A nanobody against a putative bacterial pterin-4-alpha-carbinolamine dehydratase

The binder covers a largely hydrophobic helix face on this putative bacterial pterin-4-alpha-carbinolamine dehydratase, along with the edge of a neighboring strand. All structures and binding effects described here come from computation, not measurement.

Target sequence: MPTILTQADIQQVLGELKGWAWERDALEKTYRFGSFREAMSFMVRAAFEAEALNHHPEWANVYDRVTVRLATHDAGGKVTAKDVELARRFEKISWVG

Starting nanobody (VHH): EVQLVESGGGLVQPGGSLRLSCAASGSISGINVMAWYRQAPGKGRELVAGIANIGIALYADSVKGRFTISRDNAKNTLYLQMNSLRPEDTAVYYCAFFNLNTRGKPLKFYWGQGTLVTVSS

The predicted pose of the binder on its target:
């Protein structure tokens, strides 16, 4: 069972991950792009990072927005280090309006 | 299960052209993105171009205007037309098929074996 992050761990991580929040036991962010094409480009690049980590996001795309929810299923649906790493990789993806 | 087989790689001089193909066998039900990735010696694998089922194509900045991704849905085949090739395009090129709609399920990538493209004088 992966190690679940404590509230203190998560608060420290949220200081780093701008625009992310801890909601209902998961890390969440809504990305806003200048177009649907940019939102799709982000999702394709982000899917590669998720595959490289073997760790999946829950996400939804509505036009120029992508809502991402990260939690670890085999840790009771809570936040682990894998969720934090995937969020960091998503933040490194180039995305321009 | 989906099996992907790339073809069309080879040795070409700078300024030349190649057309890569990726043939899928098996069921592609649930696949909504088809993409080309490449890995140059000593580097990580990077996205080159992708095409979604809704017809949206995207390209890495380094290949825009030179490469064209396309698909033939009747043949379950993905193509990459590579024009104006440069030595920097030298890499093993991989096709990948996957579904962006996870609905709480893990992303599943299907990868081909890769086809080598060498751009050299």
């Amino acid at each position: 069972m992966p190690t679940i992050l404590t509230q203190a761990d998560i608060q420290q991580v949220l200081g780093e991950l701008k625009g992310w929040a801890w909601e209902r036991d998961a890390l969440e962010k809504t990305y806003r792009f200048g177009s649907f094409r940019e939102a799709m480009s982000f999702m394709v690049r982000a899917a590669f990072e998720a595959e490289a980590l073997n760790h999946h996001p829950e996400w939804a795309n509505v036009y120029d927005r992508v809502t991402v929810r990260l939690a670890t299923h085999d840790a009771g649906g809570k936040v682990t280090a894998k969720d934090v790493e995937l969020a960091r990789r998503f933040e490194k993806i180039s995305w321009v309006g | 299960e989906v099996q992907l087989v790339e073809s069309g790689g080879g040795l070409v001089q700078p300024g030349g052209s190649l057309r890569l193909s990726c043939a899928a066998s098996g069921s592609i039900s649930g696949i909504n993105v088809m993409a080309w990735y490449r890995q140059a010696p000593g580097k990580g694998r990077e996205l080159v171009a992708g095409i979604a089922n809704i017809g949206i194509a995207l390209y890495a900045d380094s290949v825009k205007g030179r490469f064209t991704i396309s698909r033939d849905n009747a043949k379950n085949t993905l193509y990459l037309q590579m024009n104006s090739l440069r030595p920097e395009d030298t890499a093993v090129y991989y096709c990948a098929f996957f579904n962006l709609n996870t609905r709480g399920k893990p992303l599943k990538f299907y990868w081909g074996q890769g086809t080598l493209v060498t751009v050299s004088s």

Numbering runs sequentially along each chain and follows no antibody scheme. At the start, the binder's CDR2 lies against target F36, R37, S41 and V44, while its framework covers target V44, R45 and F48. In CDR3, L100 sits among target M40, M43, V44 and W59, and F98, L107 and F109 gather around target A47. All mutations are in the binder, and each mutant is compared with the parent sequence, meaning the best design up to that point.

I56Y in CDR2 with F109H in CDR3 is predicted to weaken binding. In the parent, I56 rests against target F36 and R37, and F109 against target A47 and E51. The mutant cannot be placed reliably. Adding polar groups at two hydrophobic contacts may be the cause, and the starting sequence is kept.

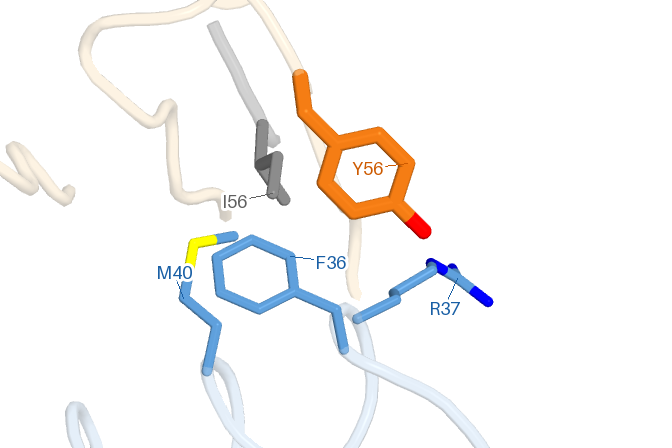
I56Y near target F36, R37 and M40, with the old side chain in gray, the new one in orange and target residues in blue. Here and below, any dashes link polar atoms that lie close in one sampled model; the text follows the consensus of the predictions, so the two can differ.

T102G with L107M, both in CDR3, is computed to be favorable. T102 only grazes target P57 and W59, whereas G102 forms a main-chain hydrogen bond with W59. M107 keeps the leucine's contact with target A47, reaches H56 and W59, and adds a backbone hydrogen bond to H56. Binder G104 also bonds to the backbone of target P57, although binder I54 leaves target F36. The longer, flexible methionine may help seat CDR3 along the strand, but the two mutations are not separated. This mutant becomes the parent sequence.

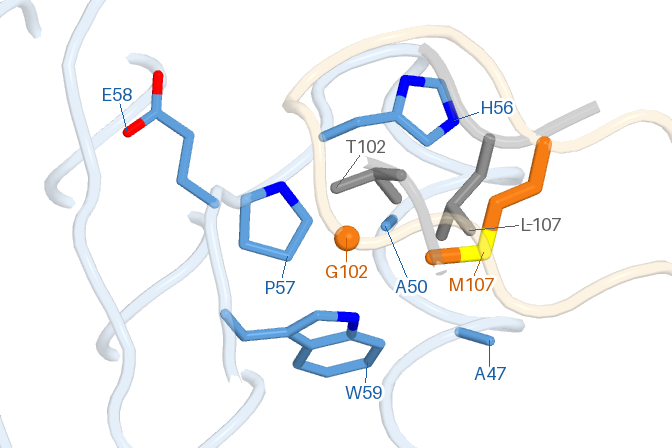
T102G and L107M beside target A47, H56, P57 and W59.

A57T in CDR2 with the reversion G102T leaves predicted binding essentially unchanged. The hydrogen bond from binder position 57 to target R37 survives, as expected of a backbone interaction. T102 and G104 lose their bonds to target W59 and P57, while binder L100 gains contact with W59, perhaps in compensation. The parent is retained.

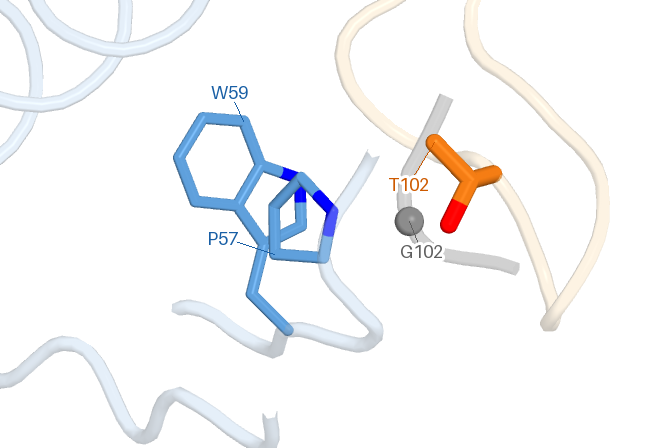
G102T beside target P57 and W59.

For L58N with Y59K, both in CDR2, the predicted effect is strongly negative. L58 lies across target M40, S41 and V44, while Y59 only brushes target R45. No dependable binding geometry emerges for the mutant, which is dropped. A polar asparagine is plausibly a poor cover for the methionine and valine, though the new lysine may also contribute.

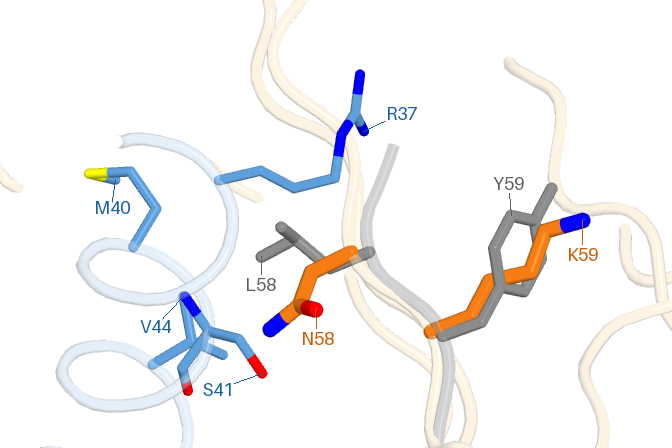
L58N and Y59K laid onto the parent's pose, near target R37, M40, S41 and V44.

L58Y with the CDR3 mutation N101R is strongly disfavored by the calculation. In the parent, L58 covers part of the target helix and N101 has only marginal contact with target W59. The mutant's position is uncertain, so crowding by tyrosine or disturbance of CDR3 by arginine can only be suggested. Neither is kept.

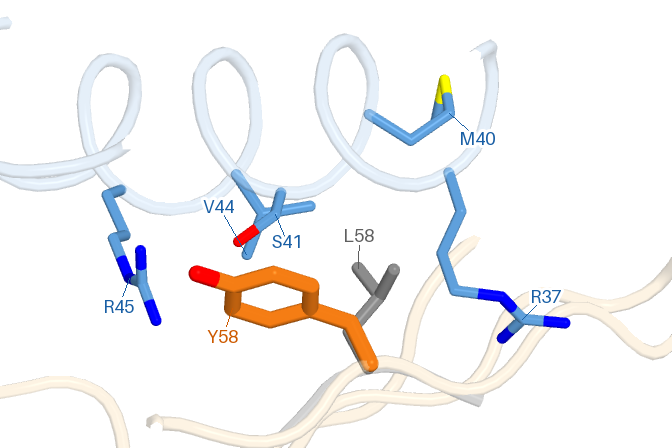
L58Y laid onto the parent's pose, near target M40, S41, V44 and R45.

Y59F with F109Y is predicted to weaken binding greatly. The pair removes a hydroxyl from a peripheral CDR2 residue and adds one to the CDR3 ring lying against target A47 and E51. Burying that hydroxyl could be costly, but there is no trustworthy model of the mutant complex to show it. The parent stands.

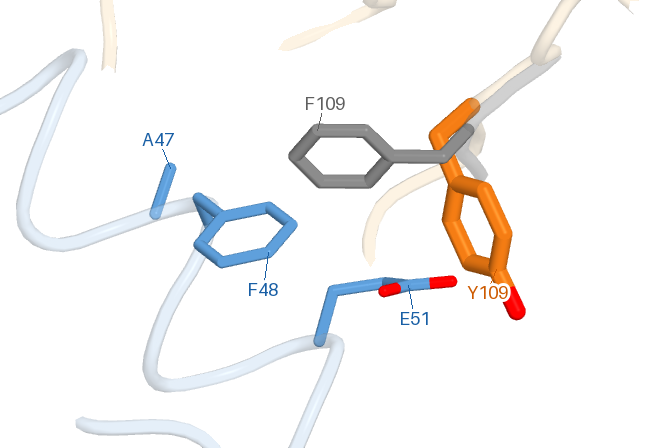
F109Y laid onto the parent's pose, near target A47, F48 and E51.

With L100T and P106S in CDR3, the modelled interface deteriorates. Position 100 trades target M43 for M40, and serine only skims target H56, on which the proline rested. The binder shifts, bringing its W111 to target E51 but breaking the bond between its G104 and target P57. The smaller, more polar threonine may fill this hydrophobic site less well. Both mutations are discarded.

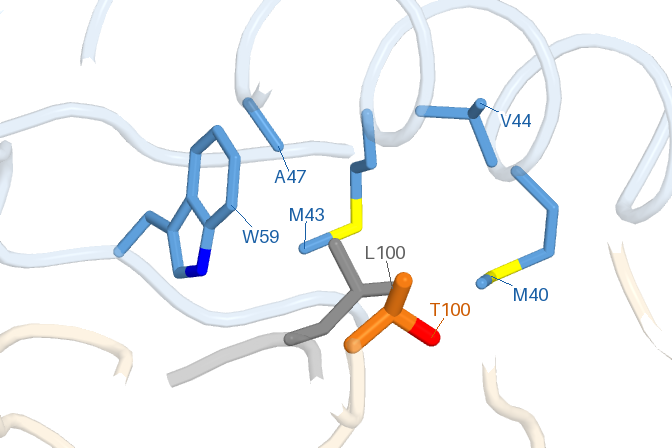
L100T among target M40, M43, V44, A47 and W59.

K105L with P106Q, in CDR3, has a positive predicted effect. K105 hardly engages target H56, whereas L105 reaches target H73. Q106 gives up the proline's contact with H56 and finds no stable partner. The binder moves so that CDR1 joins in more, with I31 on target M40 and V33 and A35 on target F48, while framework R45 and L47 lose contacts with the helix. The benefit may owe as much to this repositioning as to either side chain. The mutant becomes the parent sequence.

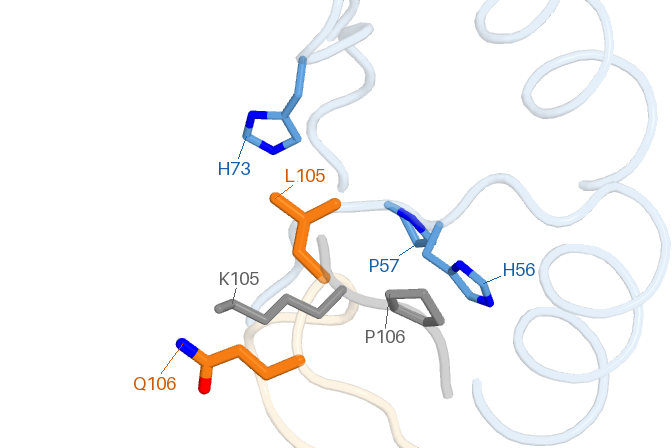
K105L and P106Q with target H56, P57 and H73.

G55L in CDR2 with L100V is computed to be unfavorable. G55 lies at the fringe of target R37, and leucine there makes no lasting contact. V100 still touches target M43 but no longer V44, which suggests that it is too short to span both. The parent is unchanged.

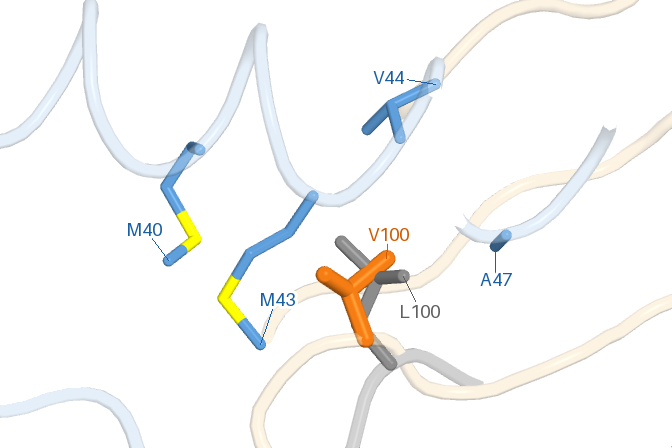
L100V near target M40, M43, V44 and A47.

The CDR3 pair F98Y and R103Q is disfavored by the calculation. Y98 stays against target A47 and F48 and adds a hydrogen bond to the backbone of V44, while Q103 loses the arginine's faint contact with target W59. Binder G104 and M107 also gain interactions with target W59 and P57. These contacts do not explain the result, though stripping water from the hydroxyl may cost more than its bond returns. The pair is not adopted.

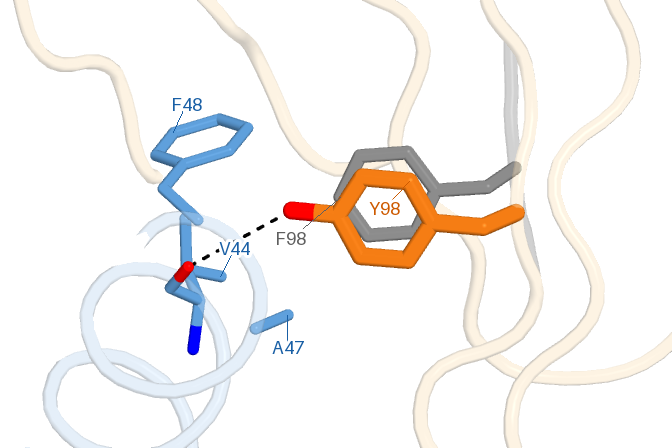
F98Y beside target V44, A47 and F48.

I54G in CDR2 with L100R makes the modelled interface deteriorate sharply. In the parent, I54 leans on target M40 and has a backbone hydrogen bond to R37, and L100 covers target M43 and V44. The mutant has no reliable placement and is set aside. It removes one hydrophobic side chain and puts a charge in place of another, and either could be responsible.

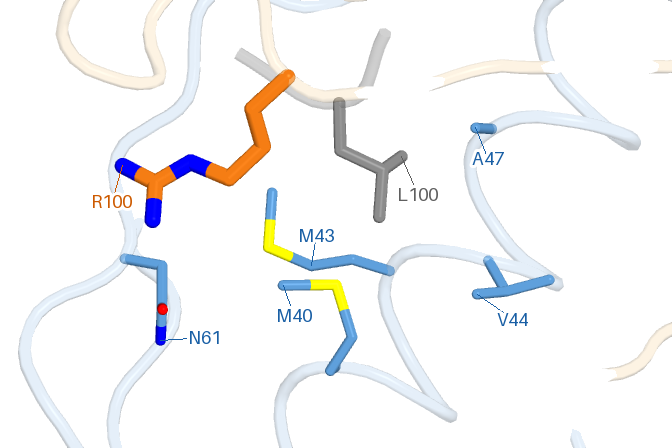
L100R with target M40, M43, V44, A47 and N61.

G55S with L105A is computed to be about neutral. S55 gains a backbone hydrogen bond to target R37, while A105 loses the leucine's contact with target H73 and just grazes P57. The changes may cancel, or the H73 contact may matter little. The parent sequence stays.

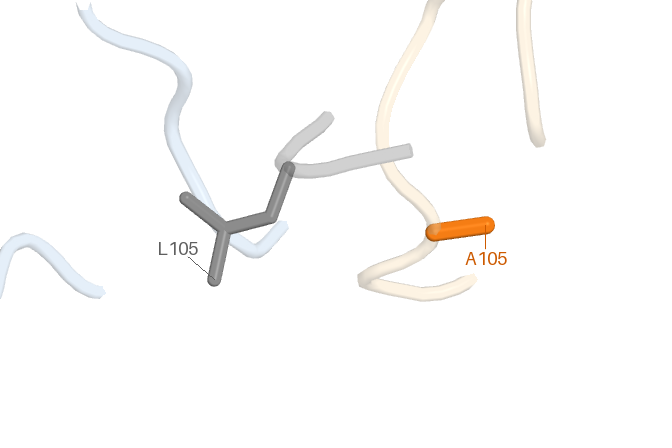
L105A, with the parent binder laid onto the mutant's pose.

For G102T with L105P, the predicted effect is negative. G102 lies loosely by target A60 and L105 meets H73, but neither replacement holds a contact. The binder shifts, regaining framework contacts with target R45 and F48 and losing those of CDR1 with M40 and F48. Proline may restrict CDR3 in a way that undoes the earlier repositioning. This mutant is not carried forward.

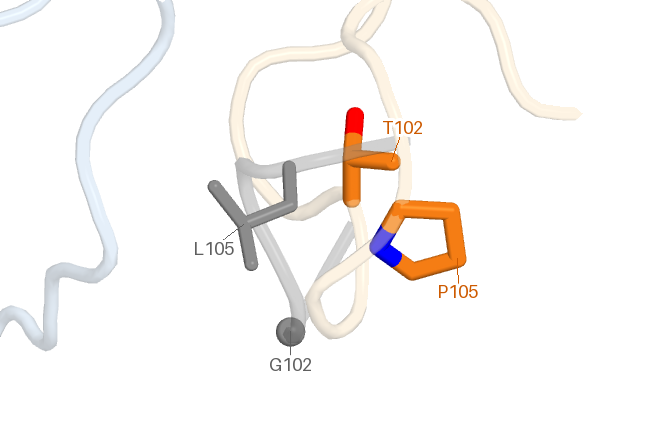
G102T and L105P, with the parent binder laid onto the mutant's pose.

G102T with F109V is predicted to strengthen binding greatly. Here T102 rests against target M43 and forms a main-chain hydrogen bond with N61, and V109 keeps the contact with target E51 while adding H56. Binder G104 bonds to the backbone of target W59, binder F98 reaches target E51, and binder L100 moves from target M43 and V44 to W59. Framework Y37 leaves target F48. Since G102T also appears in neutral and unfavorable mutants, its value seems to depend on context, and the smaller valine may let CDR3 settle along the strand. Both mutations enter the parent sequence.

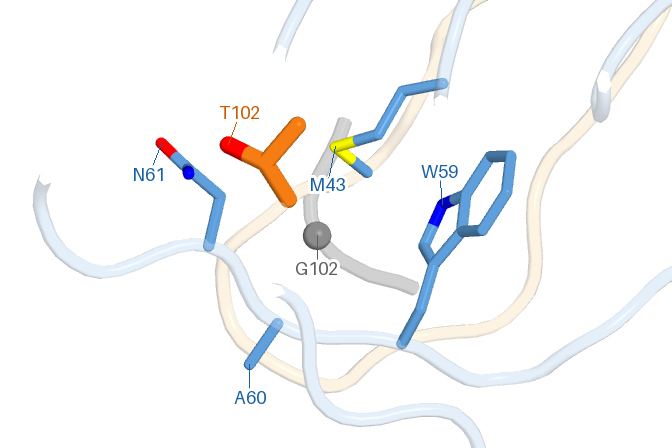
G102T beside target M43, W59, A60 and N61.

A52K in CDR2 with F98Y is computed to be highly unfavorable. A52 sits at the margin of target V44, and F98 lies against target A47, F48 and E51. The mutant cannot be positioned with confidence and is rejected. Lysine brings bulk and charge toward a hydrophobic surface, and the hydroxyl at 98 is again suspect, although never tested alone.

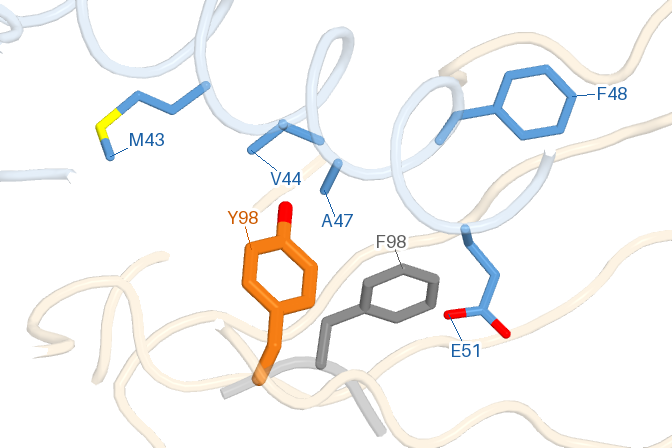
F98Y with target M43, V44, A47, F48 and E51.

Q106P with M107L has a strongly negative predicted effect. In the current parent, Q106 touches target H56 and hydrogen-bonds to its backbone. M107 lies against target A47, H56 and W59, with backbone hydrogen bonds to H56 and P57. Restoring both starting residues gives no credible complex, which suggests that the present CDR3 arrangement relies on this network. The parent is kept.

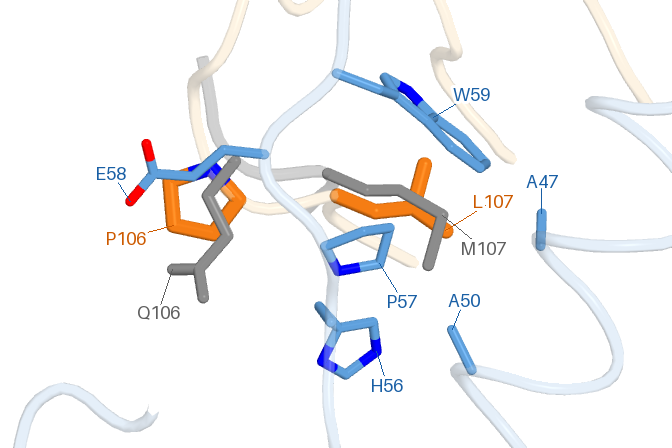
Q106P and M107L near target A47, H56, P57 and W59.

Q106P with M107P is heavily disfavored by the calculation. P106 only skirts target H56, P57 and E58. P107 touches target H56, P57 and W59 but loses A47, and the hydrogen bonds from both positions disappear. Proline is rigid and lacks a backbone NH, which probably contributes. Binder I31 and V109 also lose contacts, and gains such as a hydrogen bond from binder W111 to target E51 apparently do not compensate. Neither proline is retained.

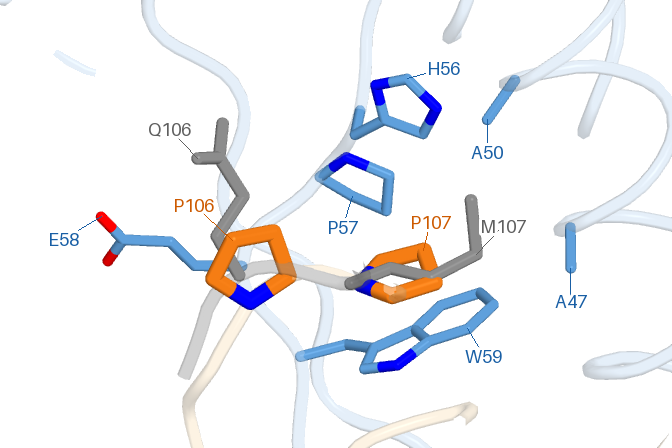
Q106P and M107P near target A47, H56, P57, E58 and W59.

With F98I and L105F, the modelled interface deteriorates severely. I98 keeps target F48 but loses A47 and E51, consistent with a side chain too small to replace the ring. F105 lacks the main-chain hydrogen bond that L105 now makes with target W59. Binder M107 gains contacts, but L100 loses target W59 and V109 loses target H56. The parent remains.

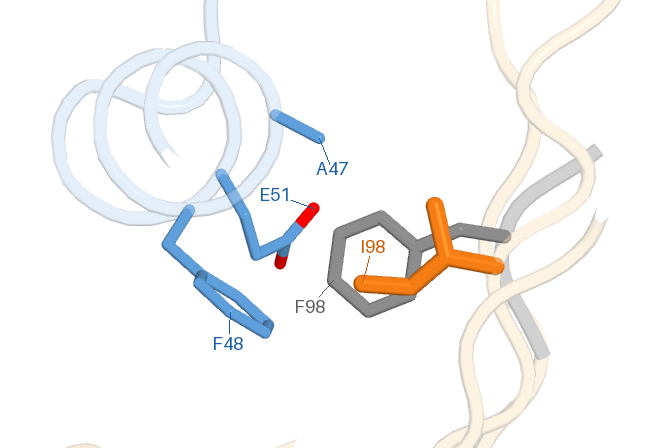
F98I beside target A47, F48 and E51.

The best design overall is the parent sequence produced by G102T with F109V. It differs from the start by K105L, P106Q, L107M and F109V, with position 102 back to threonine. Its interface is modelled with confidence, and its predicted binding is far better than that of the start.

Final sequence: EVQLVESGGGLVQPGGSLRLSCAASGSISGINVMAWYRQAPGKGRELVAGIANIGIALYADSVKGRFTISRDNAKNTLYLQMNSLRPEDTAVYYCAFFNLNTRGLQMKVYWGQGTLVTVSS

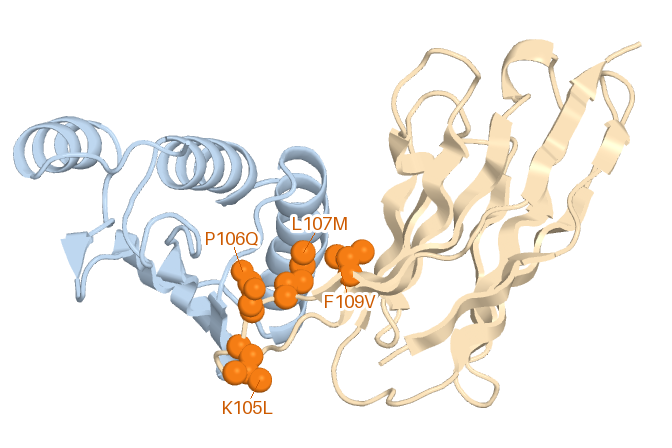
The final complex, with the target in pale blue, the binder in pale orange and side chains that differ from the start as orange spheres.

The predictions favor a binder that covers the target helix with hydrophobic side chains and runs CDR3 along the adjoining loop and strand. Binder I31, I54 and I56 cover target M40, while V33, A35, L47, L58 and F98 surround target F48. Among the residues tried, the favored designs keep leucine at 58 and 100 and phenylalanine at 98. In CDR3, L100, T102 and G104 through M107 make backbone-mediated hydrogen bonds with target H56, P57, W59 and N61. That arrangement goes with glutamine at 106, a long, flexible methionine at 107 and a compact valine at 109.

Because the mutations come in pairs, preferences at single positions are inferences. The calculations argue against polar or charged residues at binder 58 and 100, shorter side chains at 98 and 100, polar aromatic rings at 98 and 109, and proline at 105 to 107 once CDR3 lies along the strand.